# Substitutions in a minibinder against a HicA family toxin

The surface covered by the binder comprised a helical face rich in arginine and lysine, together with neighbouring strands and loops that mixed further basic side chains with polar and nonpolar ones. It belonged to a type II toxin-antitoxin system HicA family toxin from Ignavibacteriota. All structures and binding outcomes here were computed, and none was measured.

Target sequence: MSHRLSNVSLQVLRKYLQQCGCEYQRAKGGHEKWVKDGFTRPIVLQSHIDPVPERIVKQCLSLLGVSRKEFERALEEL

Starting minibinder, 76 residues: QSIFEEVYEDLVNLSPEELEAEYKQYKSPEEIREAAEYEEEDMRHTLAEAVRRGIATEEEAEEHLRKFRRRLAALQ

Computed backbone of the complex, before any changes:
């Protein structure tokens, strides 16, 4: 079953990343980084792009090891 | 297909038109240059992971990166 990741707001994603234990780091050029122990690379978001592009949301979930279903469940609680 | 495989497919299939449309939103040459640096870094990390997972060969990854760099240069 396909899940919709195409309409995730920047605010919602930031809250979710905080809940997952990620830490915000300011970055240059209208970008921001979110880091967590065990990441092979930081999550990089474009601070002026809302909603977050679907491919970026997928990158977040991939790095976090979170399924679409887990993410959708978490969003319902936000 | 895993969500990482979707990430990889999305990046390697990103059209020149989609990339150009994204860059039209930037207001200065400096913003464009900085965005291009982040996009290239993102591509490099994703391609490296694809190779580690066996989804792509090193040769395929190098070709994707070369094409992507050329497209980014055209936007700057």
């Amino acid at each position: 079953m396909s899940h919709r990741l195409s309409n995730v707001s920047l605010q919602v994603l930031r809250k979710y990343l905080q809940q997952c234990g990620c830490e915000y780091q300011r970055a240059k050029g209208g970008h921001e980084k979110w880091v967590k122990d065990g990441f092979t690379r930081p999550i990089v978001l474009q601070s002026h792009i809302d909603p977050v592009p679907e491919r970026i949301v997928k990158q977040c979930l991939s790095l976090l090891g979170v399924s679409r279903k887990e993410f959708e469940r978490a969003l319902e609680e936000l | 297909q895993s969500i990482f495989e979707e990430v990889y497919e999305d990046l390697v299939n990103l059209s020149p038109e989609e990339l150009e449309a994204e860059y039209k939103q930037y207001k200065s040459p400096e913003e464009i240059r900085e965005a291009a640096e982040y996009e290239e870094e993102d591509m490099r990390h994703t391609l490296a992971e694809a190779v580690r997972r066996g989804i792509a060969t090193e040769e395929e990854a190098e070709e994707h990166l070369r094409k992507f760099r050329r497209r980014l240069a055209a936007l700057q």

A script chose the substitutions. Each trial was built on, and compared with, the best design up to that point, called the incumbent. Residues belong to the binder unless marked as the target's.

## Trial 1: D42Q

D42, in helix 3, formed salt bridges with target R41 and R55, rested against the first of these, and hydrogen-bonded to target Q59. The model suggested that D42Q left affinity far lower than before. The variant could not be placed reliably on the target, probably because a neutral amide could not balance two nearby arginines as a carboxylate did.

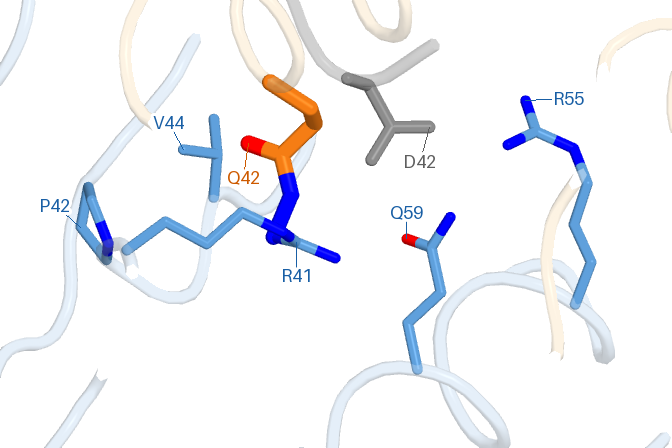
D42Q beside target R41, R55 and Q59, with the old side chain in gray, the new one in orange and target residues in blue. In every panel, a dashed line is a polar contact in that particular model; some don't hold up in repeat predictions, and the text doesn't count them.

## Trial 2: Q25G+E34F

Loop residue Q25 lay against target I49, while E34 in helix 3 touched target K28 and hydrogen-bonded to the backbone of target G29. Swapping in Q25G+E34F gave a binder predicted to be about equally good, and the starting design stayed. G25 only grazed target H48, and F34 met target K28 and H31. Losses and gains may have cancelled.

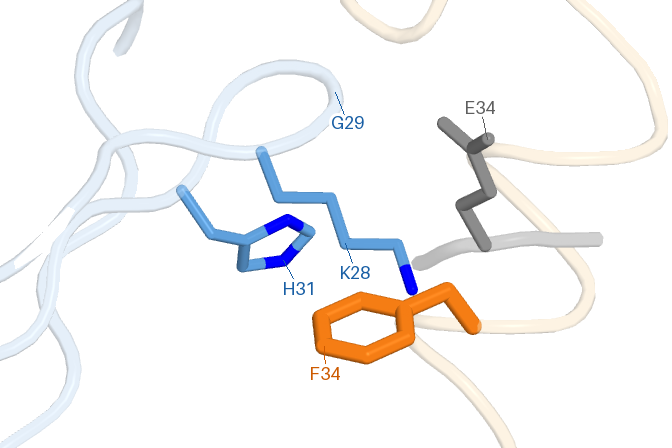
E34F with target K28, G29 and H31.

## Trial 3: D10W+Y38D

D10 in helix 1 formed a salt bridge with target K58. Y38 in helix 3 sat against target H31 and V44 and hydrogen-bonded to the backbone of target K28. With D10W+Y38D made, recognition was predicted to deteriorate, and the pair was dropped. W10 leaned on target R55, while D38 still touched target H31 and V44, hydrogen-bonding to the histidine. Losing either the salt bridge or the tyrosine ring could have been responsible.

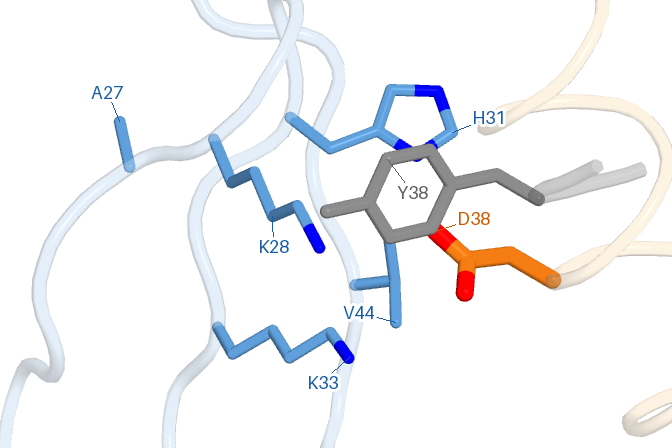
Y38D with target K28, H31 and V44.

## Trial 4: I3Y+V7L

In helix 1, I3 contacted target L61 and S62, and V7 contacted target K58 and Q59. Predicted affinity for the I3Y+V7L variant went down sharply. No dependable binding arrangement emerged. The larger side chains may have crowded the helix off the target, although neither was tested alone.

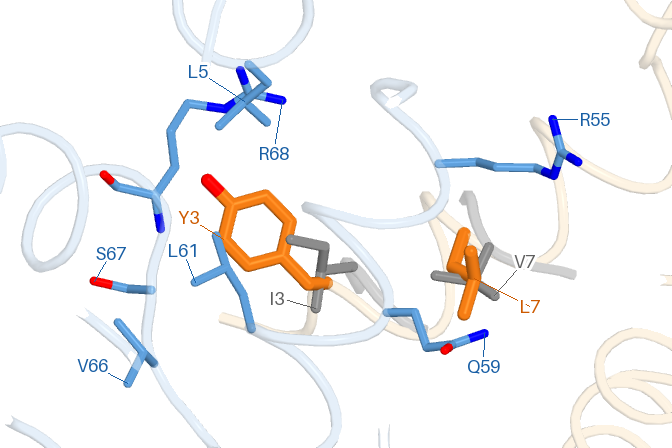
I3Y+V7L with target R55, Q59, L61 and R68.

## Trial 5: A56I

A56 occupied a loop and made no lasting contact with the target. The model suggested that A56I raised affinity, and the variant became the incumbent. I56 had no regular partner either. Elsewhere, I3 gained contact with target S67 and Q25 loosened from target I49. These shifts did not clearly explain the gain; an effect on the binder's own fold was one possibility.

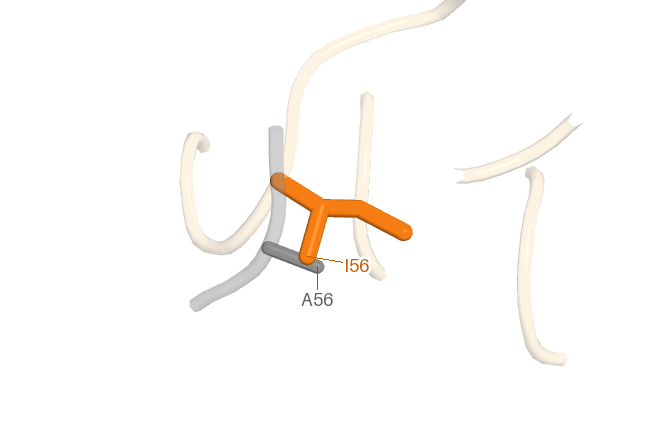
A56I, with no target residue near enough to be drawn.

## Trial 6: E6P+E37K

E6 in helix 1 formed salt bridges with target K58 and R68, whereas E37 in helix 3 had no steady partner. Swapping in E6P+E37K left a far weaker predicted binder, with no well-defined position on the target. Proline removed the acid and may have distorted the helix, while lysine added positive charge near a basic surface. Their shares could not be separated.

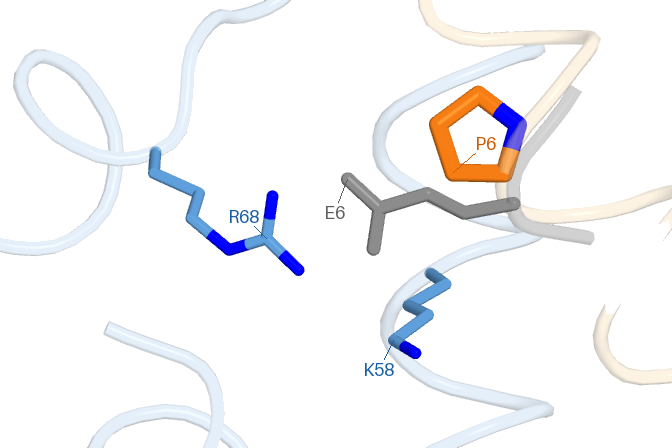
E6P laid onto the earlier design's pose, with target K58 and R68.

## Trial 7: E39D

E39 in helix 3 formed a salt bridge with target R55. Once E39D was made, computed recognition deteriorated. D39 held no target residue, I3 left target S67, and Q25 returned to target I49. Aspartate kept the charge but was one methylene shorter, so insufficient reach was the likely cause.

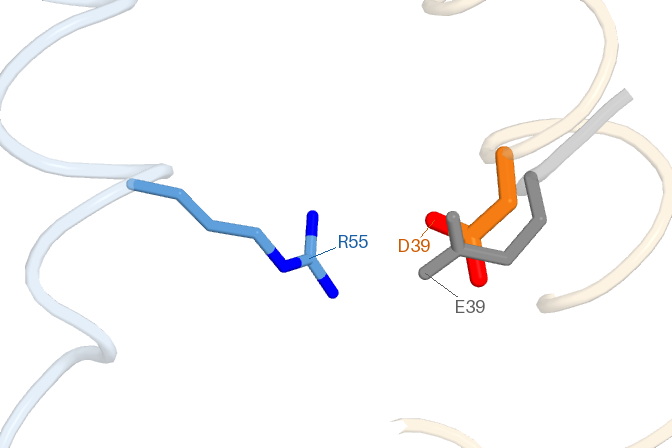
E39D with target R55.

## Trial 8: E37D+E49K

Neither E37 nor E49, both in helix 3, touched the target consistently. Predicted affinity for the E37D+E49K variant fell steeply, and its placement became uncertain. Direct contacts offered no explanation, although reversing the charge at position 49 could have weakened longer-range attraction to the basic site.

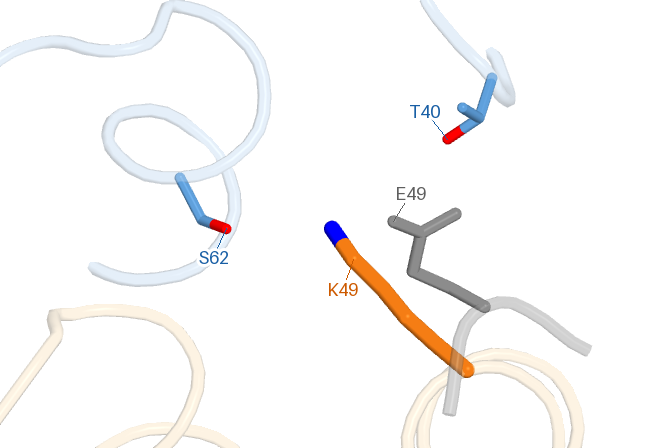
E49K with target T40 and S62.

## Trial 9: D42Q

In the A56I incumbent, D42 still bridged target R41 and R55 and hydrogen-bonded to target Q59. The model suggested that D42Q lowered affinity in this background too. This time a complex was resolved, in which Q42 hydrogen-bonded to target R41 and Q59, and I3 lost target S67. Neutral hydrogen bonds apparently could not replace the salt bridges.

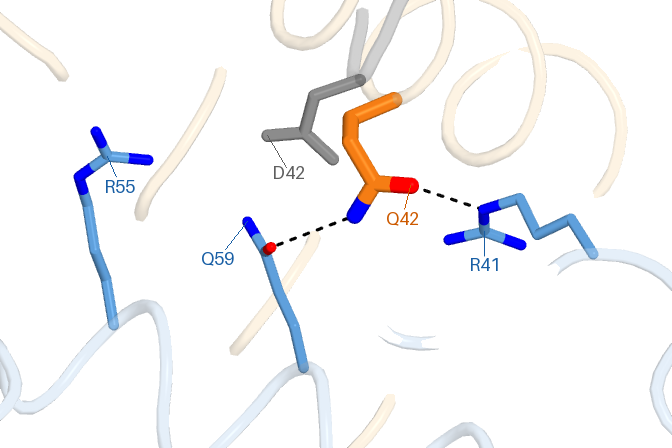
D42Q with target R41, R55 and Q59.

## Trial 10: D42L+E49Y

D42 engaged target R41, R55 and Q59, while E49 had no persistent contact. Swapping in D42L+E49Y produced a much weaker binder in the prediction. L42 lay against target R41 and Q59, and Y49 found no partner. Q25 and Y26 settled against target I49 and Q46, respectively, while I3 lost target S67 and Y38 lost target H31. Placing hydrocarbon beside uncompensated arginines was probably costly, though E49Y may have contributed.

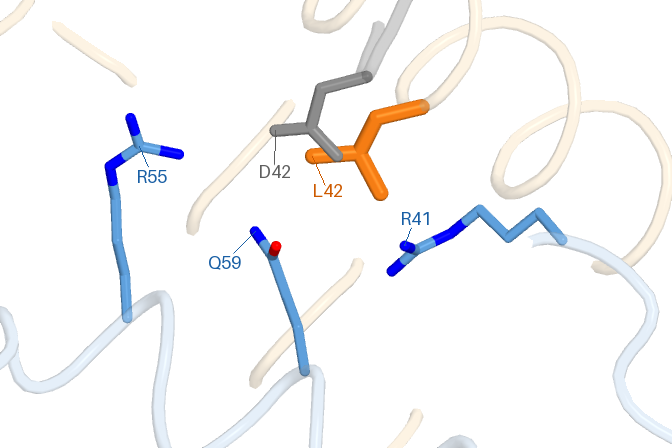
D42L with target R41, R55 and Q59.

## Trial 11: L14I+Y38F

Loop residue L14 had no steady target contact. Y38 touched target H31 and V44 and hydrogen-bonded to the backbone of target K28. With L14I+Y38F made, predicted recognition improved, and both substitutions joined A56I in the incumbent. F38 gave up the hydrogen bond but nestled against target A27, K28, H31 and V44. I14 made no contact, and E22 lost its salt bridge with target R55. The ring may have fitted better without its hydroxyl, but the credit belonged to the pair.

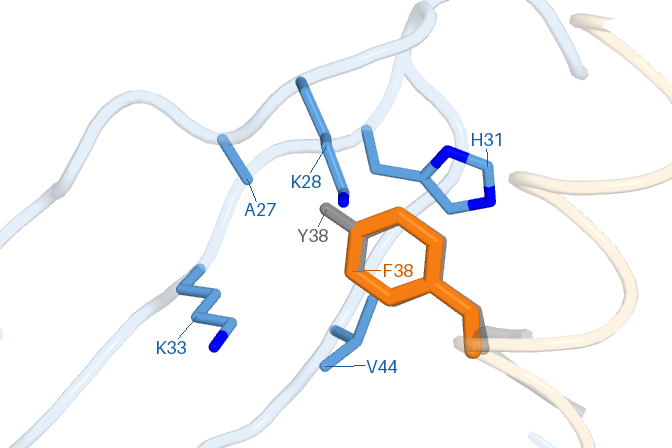
Y38F with target A27, K28, H31 and V44.

## Trial 12: Q25N

Q25 now only brushed target I49. Predicted affinity for the Q25N variant stayed about the same, and the incumbent was kept. N25 had no lasting contact, and E22 regained its salt bridge with target R55. Together with the earlier glycine, this suggested that position 25 contributed little.

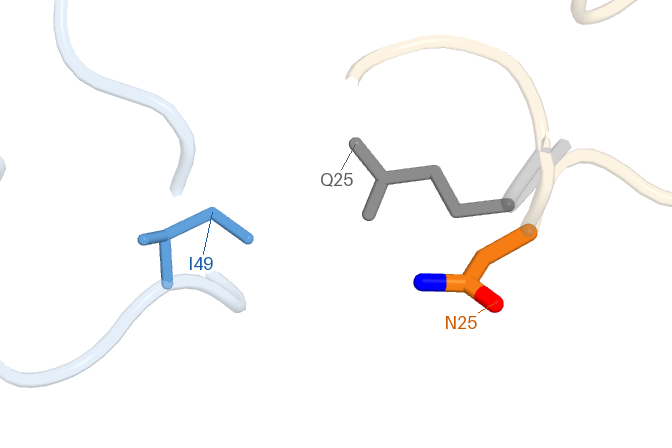
Q25N with target I49.

## Trial 13: E22Q+E34I

E22 in helix 2 had no steady partner in the incumbent, and E34 merely skimmed target K28 and G29. The model suggested that E22Q+E34I left affinity higher than before, so both were carried forward. Q22 remained unengaged, while I34 fitted against target K28 and G29. Nonpolar contact with the lysine's hydrocarbon stem and the adjoining glycine was a plausible reason, but E34I was not isolated.

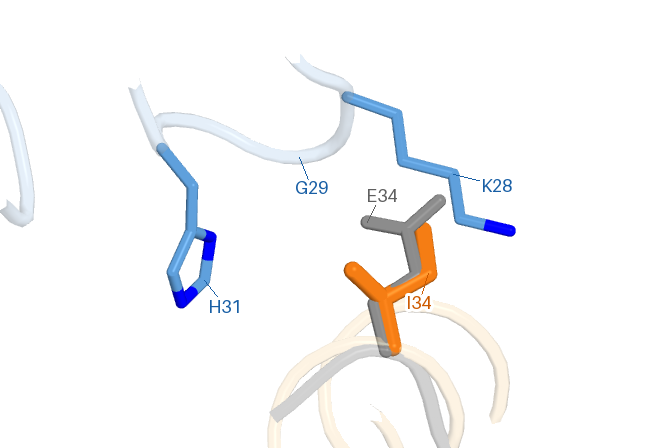
E34I with target K28, G29 and H31.

## Trial 14: E18R+F38Y

E18 in helix 2 made no regular contact, and F38 covered target A27, K28, H31 and V44. Swapping in E18R+F38Y left a binder of about equal predicted strength, which was not adopted. R18 found no partner. Y38 lost target A27, kept the others and restored the hydrogen bond to the backbone of target K28. Either ring seemed acceptable here, which cautioned against crediting the gain in trial 11 to phenylalanine alone.

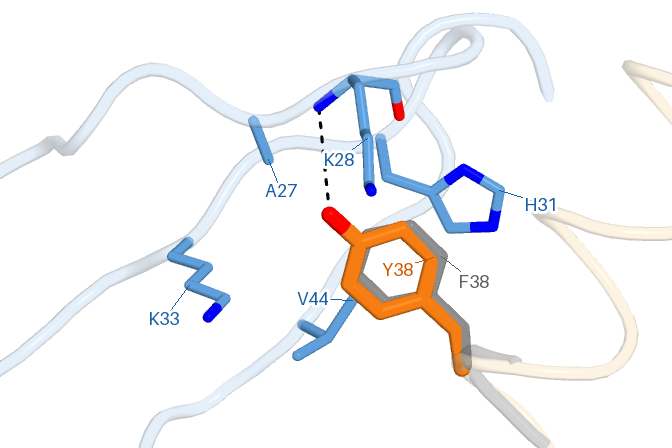
F38Y with target A27, K28, H31 and V44.

## Trial 15: V7F+Q22E

V7 rested on target K58 and Q59, and Q22 had no stable contact. With V7F+Q22E made, recognition was predicted to continue nearly unaltered, and the incumbent stayed. F7 additionally reached target R55, and E22 engaged target Q46, I49 and R55. D10 drew closer to target K58, and Y26 to target H31. However, F38 lost target A27 and K28, and E37 lost a salt bridge that it had by now formed with target K28. The new contacts were apparently offset by those surrendered.

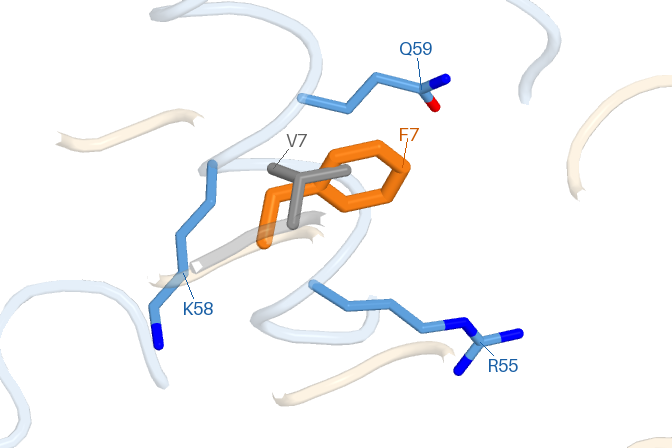
V7F with target R55, K58 and Q59.

## Trial 16: F38L

The ring of F38 spanned target A27, K28, H31 and V44. Predicted affinity for the F38L variant went down. L38 retained only target H31, and E37 parted from target K28, although D42 packed more closely against target R41. This single substitution suggested that hydrophobicity was not enough, and that the patch suited the breadth of an aromatic ring.

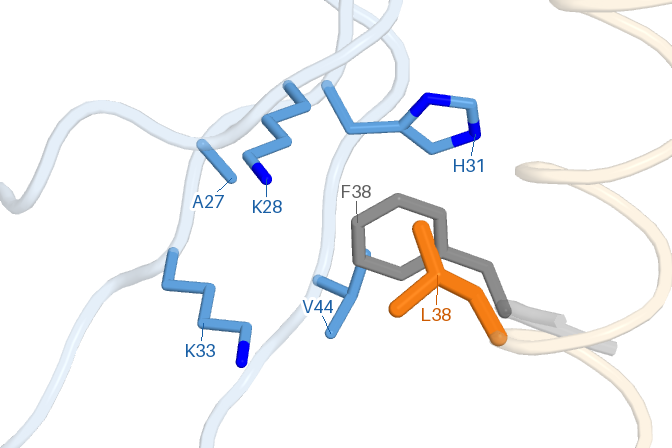
F38L with target A27, K28, H31 and V44.

## Trial 17: E37I+D42N

E37 formed a salt bridge with target K28, and D42 held target R41, R55 and Q59. The model suggested that E37I+D42N left affinity lower. I37 had no steady partner, and N42 made only a hydrogen bond to target R41. Q22 reached target R55, Y26 met target H31, and F38 shifted from target A27 and K28 to target K33. Asparagine is nearly the size of aspartate, so the result pointed again to charge, though the loss at position 37 confounded it.

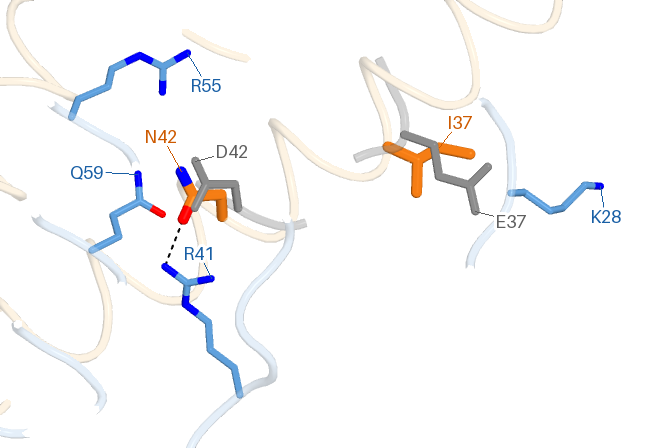
E37I+D42N with target K28, R41, R55 and Q59.

## Trial 18: V7N+E37D

V7 touched target K58 and Q59, and E37 paired with target K28. Swapping in V7N+E37D gave a binder expected to be about as good, and the incumbent was retained. N7 touched only target Q59, D37 made no lasting contact, and F38 lost target K28. The salt bridge at position 37 thus seemed dispensable. Tolerance at these two positions also cast suspicion, without proof, on I3Y in trial 4 and E49K in trial 8.

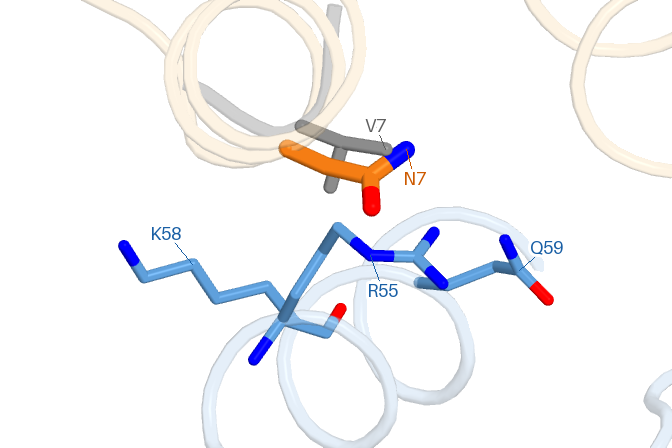
V7N with target R55, K58 and Q59.

## Trial 19: I34F+F38Y

I34 lay against target K28 and G29, one helical turn from F38 on target A27, K28, H31 and V44. With I34F+F38Y made, predicted recognition deteriorated greatly. F34 contacted target K28 and H31, Y38 kept only target V44, and E37 lost its salt bridge. The rings may have competed for one patch. However, the same two residues had been tolerated together in trial 2, so any such crowding would have depended on the rest of the design.

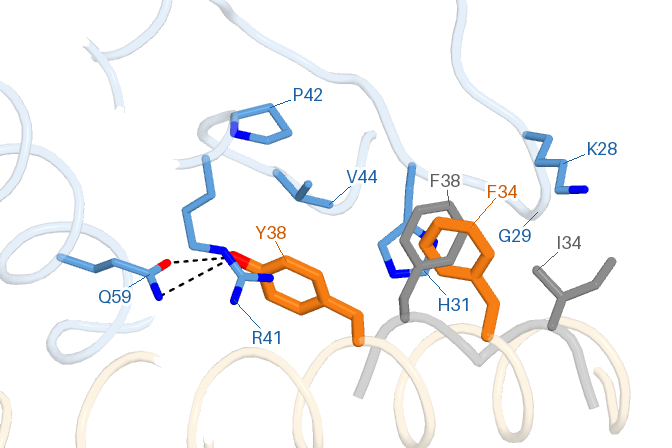
I34F+F38Y with target K28, G29, H31 and V44.

## The final design: L14I+E22Q+E34I+Y38F+A56I

The incumbent from trial 13 was the best design overall. Its predicted binding was far better than that of the start, and its interface was modelled with confidence.

Final sequence: QSIFEEVYEDLVNISPEELEAQYKQYKSPEEIRIAAEFEEEDMRHTLAEAVRRGIITEEEAEEHLRKFRRRLAALQ

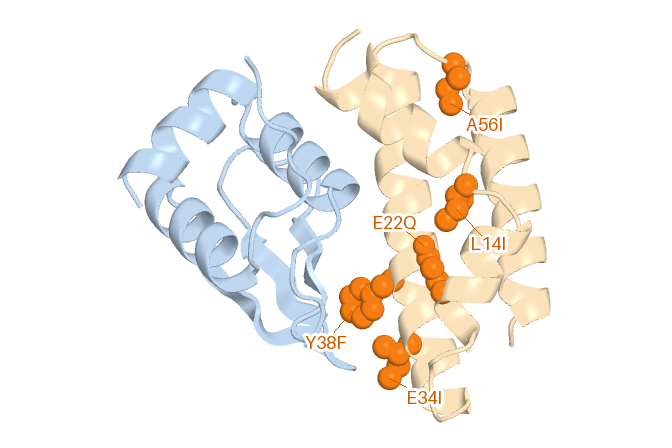
The final complex, with the target in pale blue, the binder in pale orange and side chains that differ from the start as orange spheres.

The predictions favored an acidic binder face with well-placed nonpolar side chains. The clearest preference was for aspartate at position 42, engaging target R41, R55 and Q59. Position 38 suited an aromatic ring over target H31 and V44, with phenylalanine in the best design and tyrosine sometimes comparable. Isoleucine at 34, against target K28 and G29, was favored as part of a pair, while isoleucine at 56 helped without steady target contact.

Helix 1 supplied I3 against target K58, L61 and S62, and the acids E6 and D10 against target K58, with E6 also reaching target R68. Evidence for keeping these three came only from paired substitutions. Positions 7, 25 and 37 appeared more forgiving.

The predictions favored avoiding neutral residues at 42, leucine at 38 and a shorter acid at 39, even though E39 had no steady salt bridge in the final complex. Less directly, they argued against proline in helix 1, a bulky ring at 3, lysine at 49, and phenylalanine at 34 beside tyrosine at 38 in the final background.